# A minibinder for an invasion associated locus B family protein

The target is an invasion associated locus B family protein from Sphingobium, possibly a single domain of it.

Target sequence: MNRYSSMSLLTAAAILLIAPVQAAEPAAAPESRVQHGDWTLLCSPRDALPPCELAQAVTDRAGGKPVMRLSIAYGGKDDRYGVQFEVPTGIFVQGDVPVRLGEGQPLPGFRVTRCETTGCFIDRIMARKELDPFFGSEKGAIALRTSAGEPMVIPLSFKGFADGMRAMEERNRTWAKGKGGKADAAPSRP

Starting binder: MEGLTADELIKKHFKDGKSLFSKIFKNVPPFPEDVKVLNKDDFKDLDLTEDEIIQFIKDLVLS

Folding the sequences together gives this model.
């Protein structure tokens, strides 16, 4: 037995380059869109929700097929952040999803929380301290398994993350301390 | 009180479809066949992030 099958050329995950955010289209017309390295900051003033969200998206080597989106947002009321991956369907969903940043420890606590017809989502709440590895690294990865059990590794970039986070935090924190962000308000008012 | 807790943010912003980014998968996607399945030997030339990925796969996904 024993095949060292051709070690094939390292053709795959190393080749999933982080492309500009072509795969993550805005859900609504944003008031502003600012690129911070490989991260896109979208801001649109909203009465009951924070105005800004920071995200990166990865497409396949050909650049036309989306593979992953990672978003983060801050609500201003506690020192914690909402983090969401959007990943393909057809994956094994039990257990933790491995996420690693740079040479640091793997980040625990990512799990598929919901799958829809078109994609699966990993939602997680992270304290500001738990985000330290995002600031200390330029590269990372998320590893998924197909339903057949084969691993799929998708690269992450943190180039520009610190600047994007600072901008998102400043704007969302200002919104939370002002008139916006009234989570206990009944219907929004015009 | 001002702002949203992270729990409210997850529910009202991310889960209720109010993310500022559209969902990226518009059709029922096939598994993306051009994303290669790798084992730890495939990462030898990618030592920064990929060294971390190799350890990661070794620990959690592959042996």
């Amino acid at each position: 037995m024993n095949r060292y099958s051709s070690m094939s050329l390292l053709t795959a995950a190393a080749i999933l380059l982080i492309a500009p955010v072509q795969a993550a289209e805005p859900a609504a017309a944003p008031e502003s869109r600012v690129q911070h390295g490989d991260w896109t900051l979208l801001c649109s003033p909203r009465d009951a929700l924070p105005p800004c969200e920071l995200a990166q998206a990865v497409t396949d080597r050909a650049g036309g097929k989306p593979v992953m989106r990672l978003s983060i947002a801050y609500g201003g009321k506690d020192d914690r952040y909402g983090v969401q991956f959007e990943v393909p369907t057809g994956i094994f969903v039990q257990g933790d999803v491995p996420v690693r940043l740079g040479e640091g420890q793997p980040l625990p606590g990512f799990r598929v929380t919901r799958c829809e017809t078109t994609g699966c989502f990993i939602d997680r709440i992270m304290a500001r301290k738990e985000l330290d590895p995002f600031f200390g690294s330029e590269k990372g990865a998320i590893a998924l398994r197909t339903s057949a059990g084969e691993p799929m590794v998708i690269p992450l970039s943190f180039k520009g993350f610190a600047d994007g986070m600072r901008a998102m935090e400043e704007r969302n924190r200002t919104w939370a301390k002002g008139k916006g962000g009234k989570a206990d308000a009944a219907p929004s008012r015009p | 009180m001002e702002g949203l807790t992270a729990d409210e943010l997850i529910k009202k912003h991310f889960k209720d479809g109010k993310s500022l980014f559209s969902k990226i998968f518009k059709n029922v996607p096939p598994f993306p066949e051009d994303v290669k399945v790798l084992n730890k030997d495939d990462f030898k030339d990618l030592d920064l992030t990929e060294d971390e990925i190799i350890q990661f796969i070794k620990d959690l996904v592959l042996s």

The binder has 63 residues, forming four helices and a short strand, and it starts without a well-defined position on the target. All structures and outcomes here are computed, not measured. Every substitution is in the binder, and each mutant is compared with the parent sequence, the best design up to that point.

## The helices and connecting loops

The first mutant combines E to D at position 8, L to K at 20, E to D at 33 and F to H at 56. It is predicted to leave the binder less able to bind the target. Hydrophobic side chains in helices 2 and 4 become polar, but with no reliable placement before or after, contacts cannot explain the result.

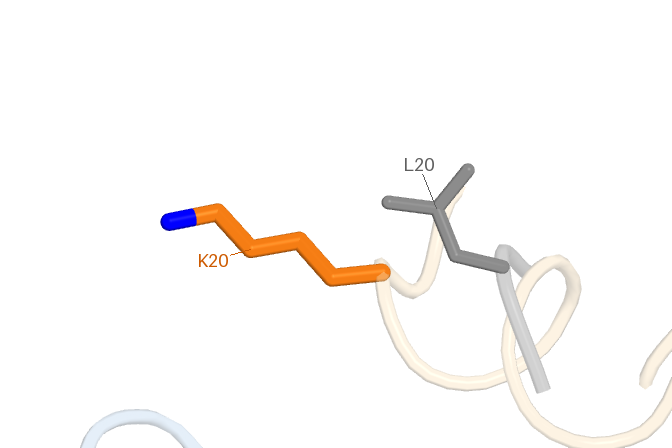
L to K at position 20, with the old binder overlaid on the new pose, the old side chain gray and the new one orange; target residues, blue in these close-ups, are too distant to appear. In every panel, a dashed line is a polar contact in that particular model; only those that persist from model to model count as bonds in the text.

With A to P at position 6, F to L at 14, K to R at 26 and L to F at 60, the mutant loses to the parent on predicted affinity. Proline can disturb helix 1, though the binder's placement is too uncertain to assign a cause.

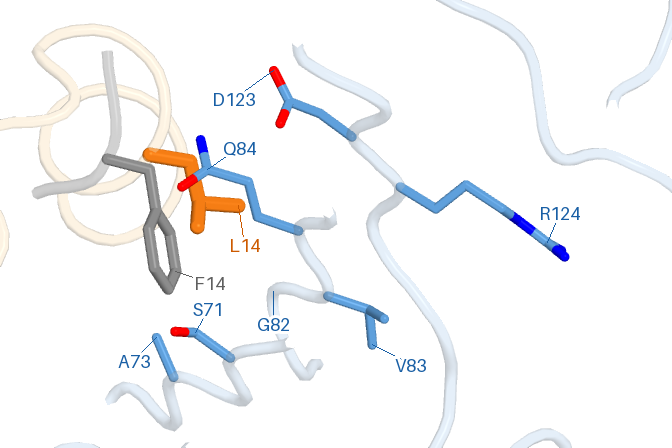
F to L at position 14, with target S71, A73, G82, Q84 and D123.

Taken together, L to V at position 4, V to A at 28, E to Q at 33 and E to D at 52 appear to disfavor binding in the model. Side chains shorten or lose charge, and no definite interface emerges.

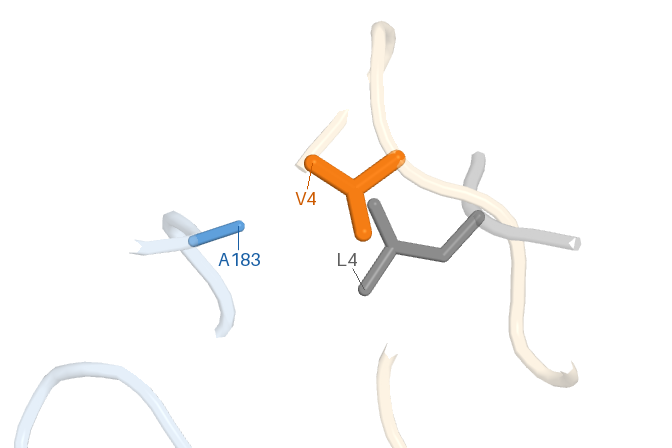
L to V at position 4, old binder overlaid on the new pose, with target A183.

Substituting G to S at position 3, T to K at 5, K to Y at 18 and D to N at 34 yields a binder expected to be looser. All four lie in loops, and the docking stays unresolved.

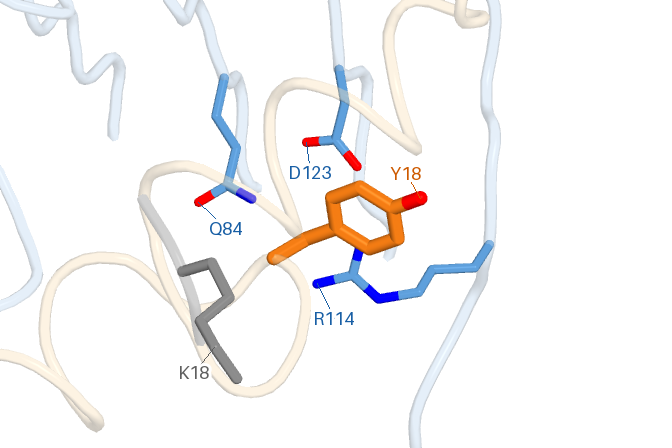
K to Y at position 18, old binder overlaid on the new pose, with target Q84, R114 and D123.

In and just after helix 2, L to Y at position 20, S to E at 22, I to F at 24 and F to L at 25 are predicted to weaken binding. Again there are no dependable contacts to interpret, and the starting design remains the parent.

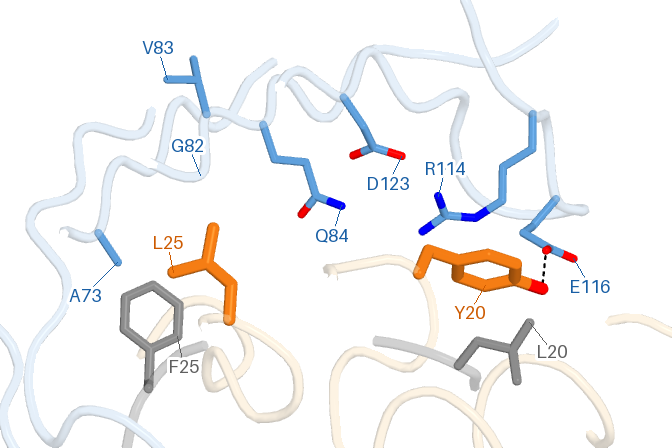
L to Y at position 20 and F to L at 25, old binder overlaid on the new pose, with target A73, Q84, R114 and E116.

## Helix 4 and the central segment

Against the parent sequence, K to F at position 58 wins on predicted affinity. The binder now takes a defined position, with F58 of helix 4 lying against target P98, R100, A141, I142 and A143. This patch is mostly nonpolar, and its arginine is positive. It plausibly suits an aromatic ring much better than a lysine, which would bury a charge next to a like one. F58 is carried forward.

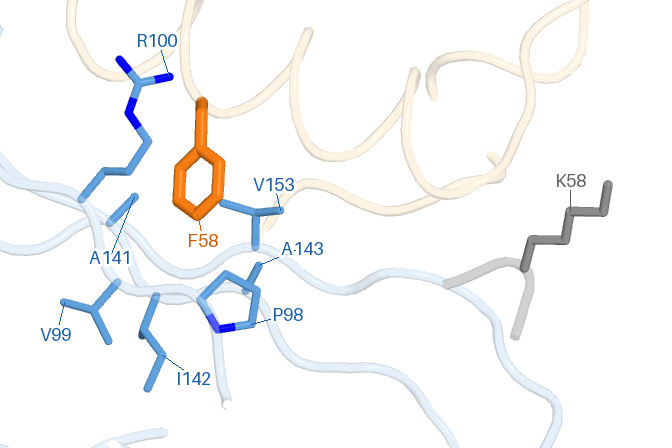
K to F at position 58, old binder overlaid on the new pose, with target P98, R100, A141, I142 and A143.

Together, P to K at position 32, L to Y at 38 and K to F at 40 appear to favor predicted binding strongly. In the strand, P32 has no lasting contact, whereas K32 forms a backbone hydrogen bond to target R61. Removing proline restores a backbone NH and may help the strand pair. L38 and K40 only graze the target. Y38 pairs its backbone with target P151 and rests on P151 and V153, while F40 in helix 3 covers target R145, E150 and P151 and makes a backbone hydrogen bond to E150.

The binder also shifts, bringing its L4 onto target P50 and breaking a salt bridge between its D51 and target R145. No one substitution can take the credit, and all three enter the parent.

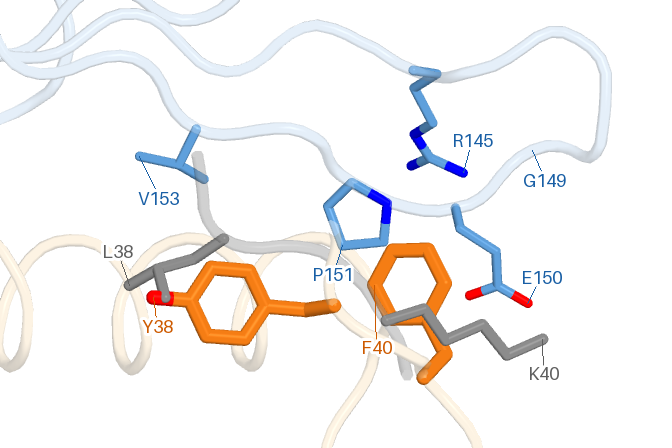
K to F at position 40 and L to Y at 38, old binder overlaid on the new pose, with target R145, E150, P151 and V153.

Applying F to Y at position 21, I to F at 24, F to V at 31 and E to Y at 33 yields a tighter predicted binder. In helix 2, Y21 leaves target L42 for A57 and R69 and makes a backbone hydrogen bond to E53. F24 keeps the isoleucine's contact with target L42 and extends to A28, A29 and P30.

In the strand, positions 31 and 33 retain their backbone pairing with target A57, T59 and R61. The smaller V31 gives up target V58, L156 and S157, and Y33 takes them over, packing on V58, P155 and L156 and hydrogen bonding to the backbone of S157. The valine may make room for the tyrosine. All four are carried forward.

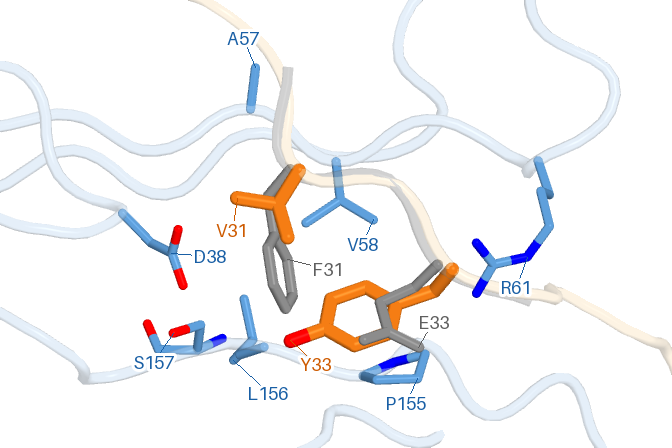
F to V at position 31 and E to Y at 33, with target D38, V58, P155, L156 and S157.

## Helices 1 and 2 and the strand

The mutant with H to E at position 13, F to V at 14, L to V at 20 and F to W at 24 is thought, from the model, to be less able to bind. E13 loses the histidine's hydrogen bonds to target R46 and E53, and is itself acidic like E53. V14 no longer reaches target S71, A73, G82 and Q84, V20 keeps only target R46, and W24 finds no stable partner. Both helices lose contact, so the cost may be shared.

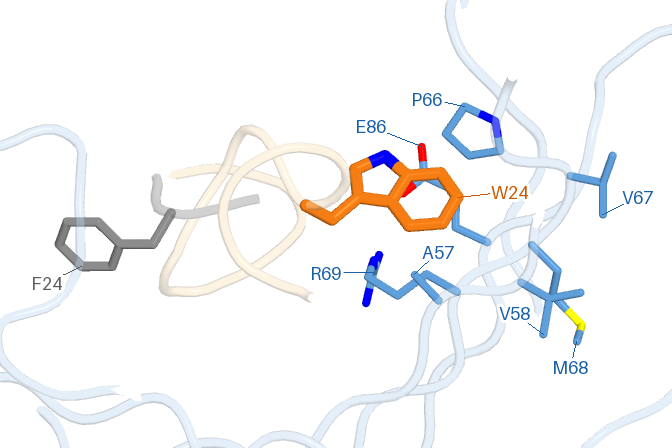
F to W at position 24, old binder overlaid on the new pose, with target A57, V58, P66, V67 and R69.

K to S at position 12, L to V at 20 and Y to L at 33 together lose to the parent on computed affinity. Position 12 only brushes target L49 either way. V20 withdraws from target L42, C52 and E53, suggesting that valine is too short. L33 preserves the packing and strand pairing but has no hydroxyl to offer target S157.

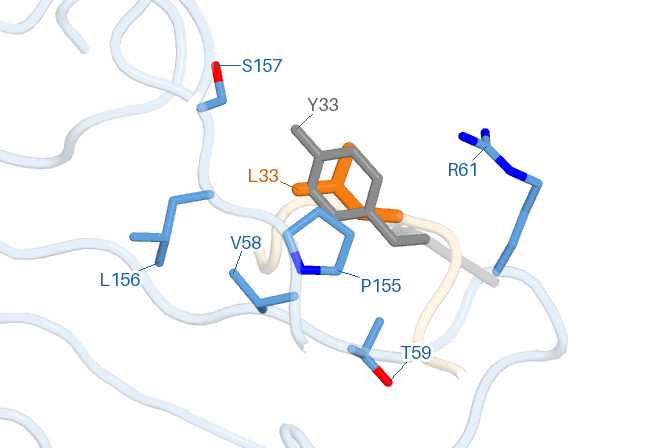
Y to L at position 33, with target V58, P155, L156 and S157.

As a set, F to L at position 24, Y to K at 33 and F to K at 58 are predicted to disfavor binding strongly. L24 keeps target L42 but leaves A28, A29 and P30, and K33 loses target L156 and S157. K58 touches only target R100, abandoning the nonpolar patch. Since this reverses a substitution that helps in isolation, it is a likely contributor.

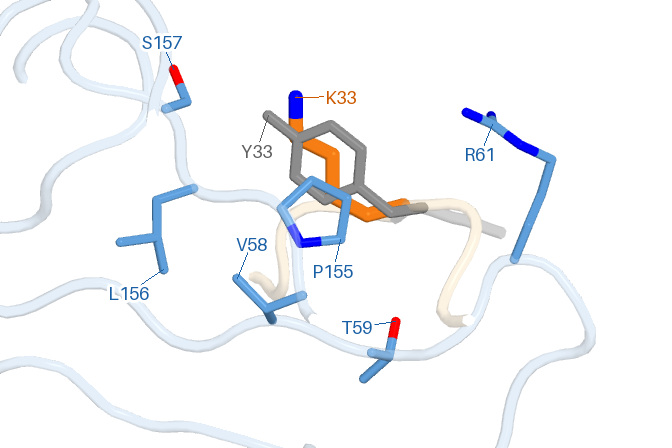
Y to K at position 33, with target V58, P155, L156 and S157.

## Helices 3 and 4 and their neighbors

F to L at position 40 yields a binder predicted to be about equivalent to the parent. Leucine stays on target P151 but loses R145 and E150, while the binder's I54 picks up R145. The ring seems dispensable, though the parent keeps F40.

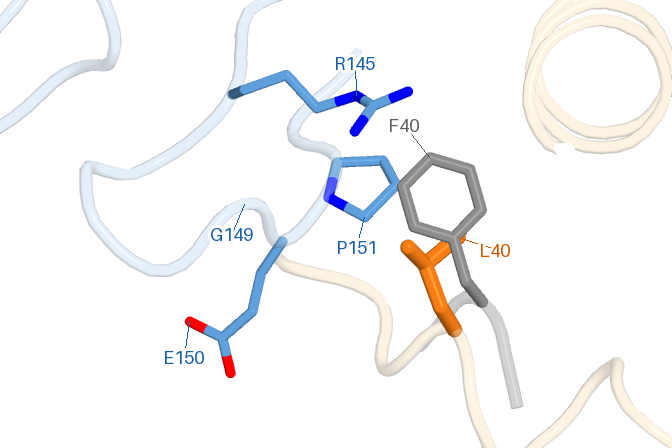
F to L at position 40, with target R145, G149, E150 and P151.

Combining Y to M at position 21, F to L at 24, Y to K at 33 and F to M at 58 is expected to leave the binder less able to bind. M21 trades target E53, A57 and R69 for L42, L24 touches only target E31, and K33 loses target L156, S157 and its pairing with R61. M58 still covers most of the phenylalanine's patch. The drop is smaller than with L24, K33 and K58, which fits a preference for a hydrophobic residue at 58, although position 21 also differs.

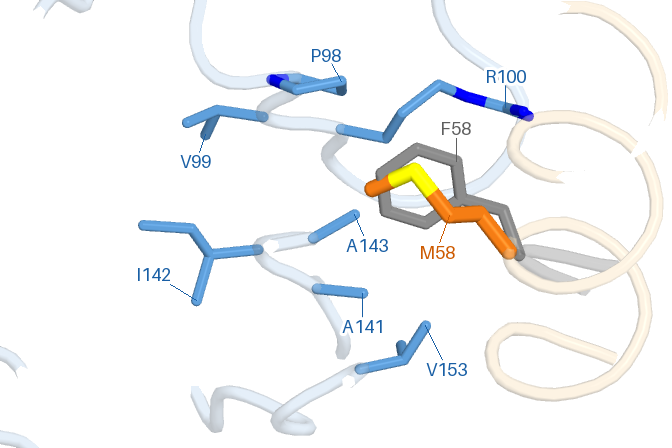
F to M at position 58, with target P98, V99, R100, A141, I142 and A143.

With S to E at position 19, V to I at 31, V to M at 37 and E to W at 50, the mutant loses heavily on predicted affinity. Position 19 stays peripheral, I31 keeps the valine's contacts, and M37 loses target E150. W50 packs on target R145, E150 and P151 but cannot replace the glutamate's salt bridge to R145. The binder shifts, and its L4 loses backbone pairing with target G75 and K77. The lost bridge and the displacement may both matter.

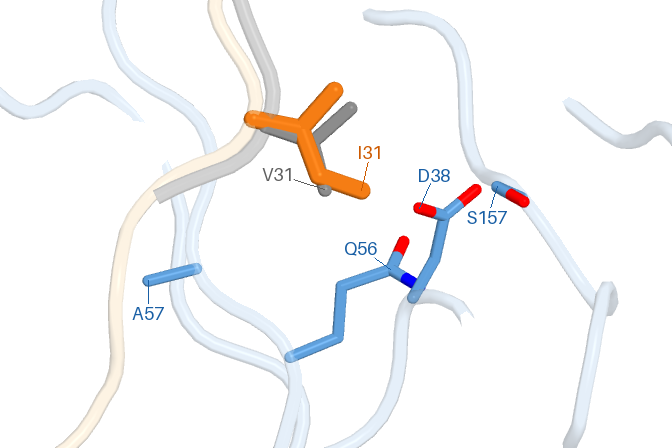
V to I at position 31, with target D38, Q56, A57 and S157.

## The loops and the strand

Taken on its own, K to M at position 36 appears binding-neutral in the prediction. Either side chain merely skims target P151, M152 and V153, so removing the charge probably changes little. K36 stays.

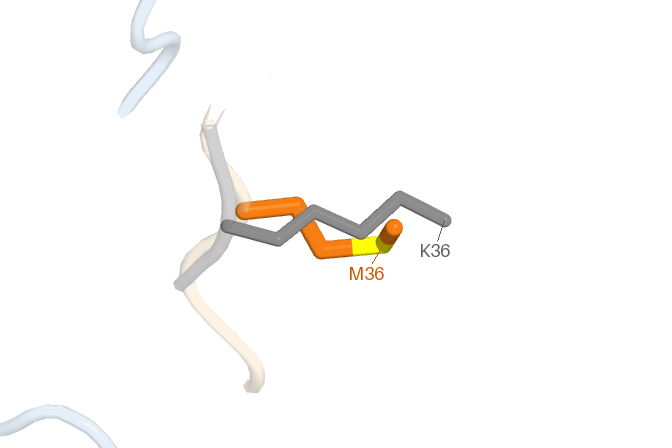
K to M at position 36, with no target residue near enough to be drawn.

Y to F at position 38 yields a binder with about the parent's computed affinity. Backbone pairing and packing with target P151 persist, suggesting that the hydroxyl adds little. Y38 stays.

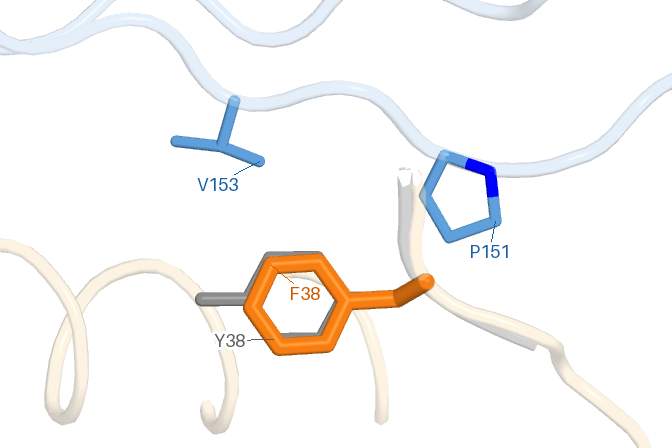
Y to F at position 38, with target P151 and V153.

E to V at position 2, D to I at 16, V to L at 31 and Y to L at 33 are predicted to reduce the binder's ability to bind. Position 2 goes from faint contact to nothing lasting, and L31 matches the valine's contacts. I16 forfeits the aspartate's salt bridge to target R114, though it also removes a like charge near E116. L33 loses target L156 and S157. The binder shifts, and its L4 again loses backbone pairing with target G75 and K77.

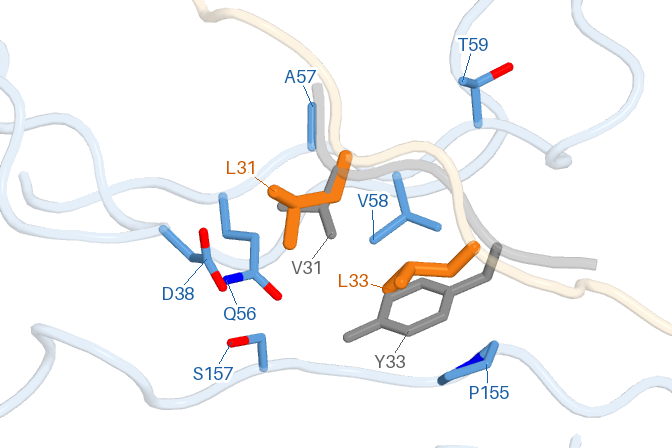
Y to L at position 33 and V to L at 31, with target D38, Q56, V58, P155 and S157.

## The whole interface

The best design carries Y21, F24, V31, K32, Y33, Y38, F40 and F58. It has a confidently modelled interface and is predicted to bind far better than the start.

Final binder: MEGLTADELIKKHFKDGKSLYSKFFKNVPPVKYDVKVYNFDDFKDLDLTEDEIIQFIFDLVLS

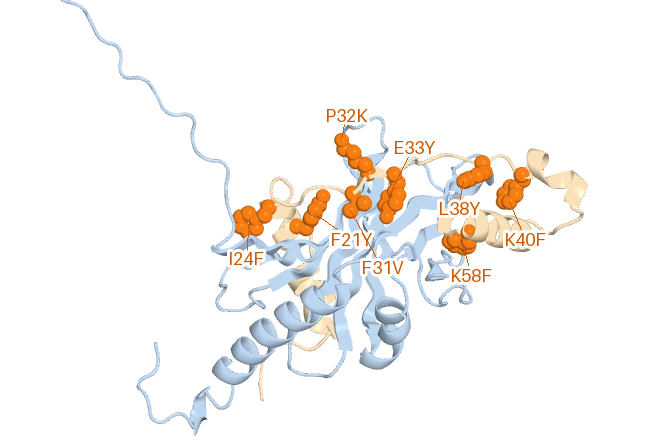
The final complex, target pale blue and binder pale orange, with side chains that differ from the start as orange spheres.

The predictions favor a large hydrophobic side chain at binder position 58, against target P98, R100 and A141 to A143. This is the only gain traced to a single substitution. They also favor a proline-free strand paired with target A57, T59 and R61, with V31 beside a Y33 that reaches target P155, L156 and S157.

On the evidence of combined substitutions, the binder does best with H13 and F14 in helix 1, and L20, Y21 and F24 in helix 2, which together cover the target surface around L42, E53 and Q84. Acidic residues at binder positions 16 and 50 complement target R114 and R145. The region near target P151 is more tolerant, accepting K or M at binder position 36, Y or F at 38, and F or L at 40.

The models argue chiefly against lysine at binder position 58. Less certainly, they disfavor shortening 14 or 20, replacing Y33 or F24, removing the salt bridges, and any shift that unpairs the binder's L4 from target G75 and K77.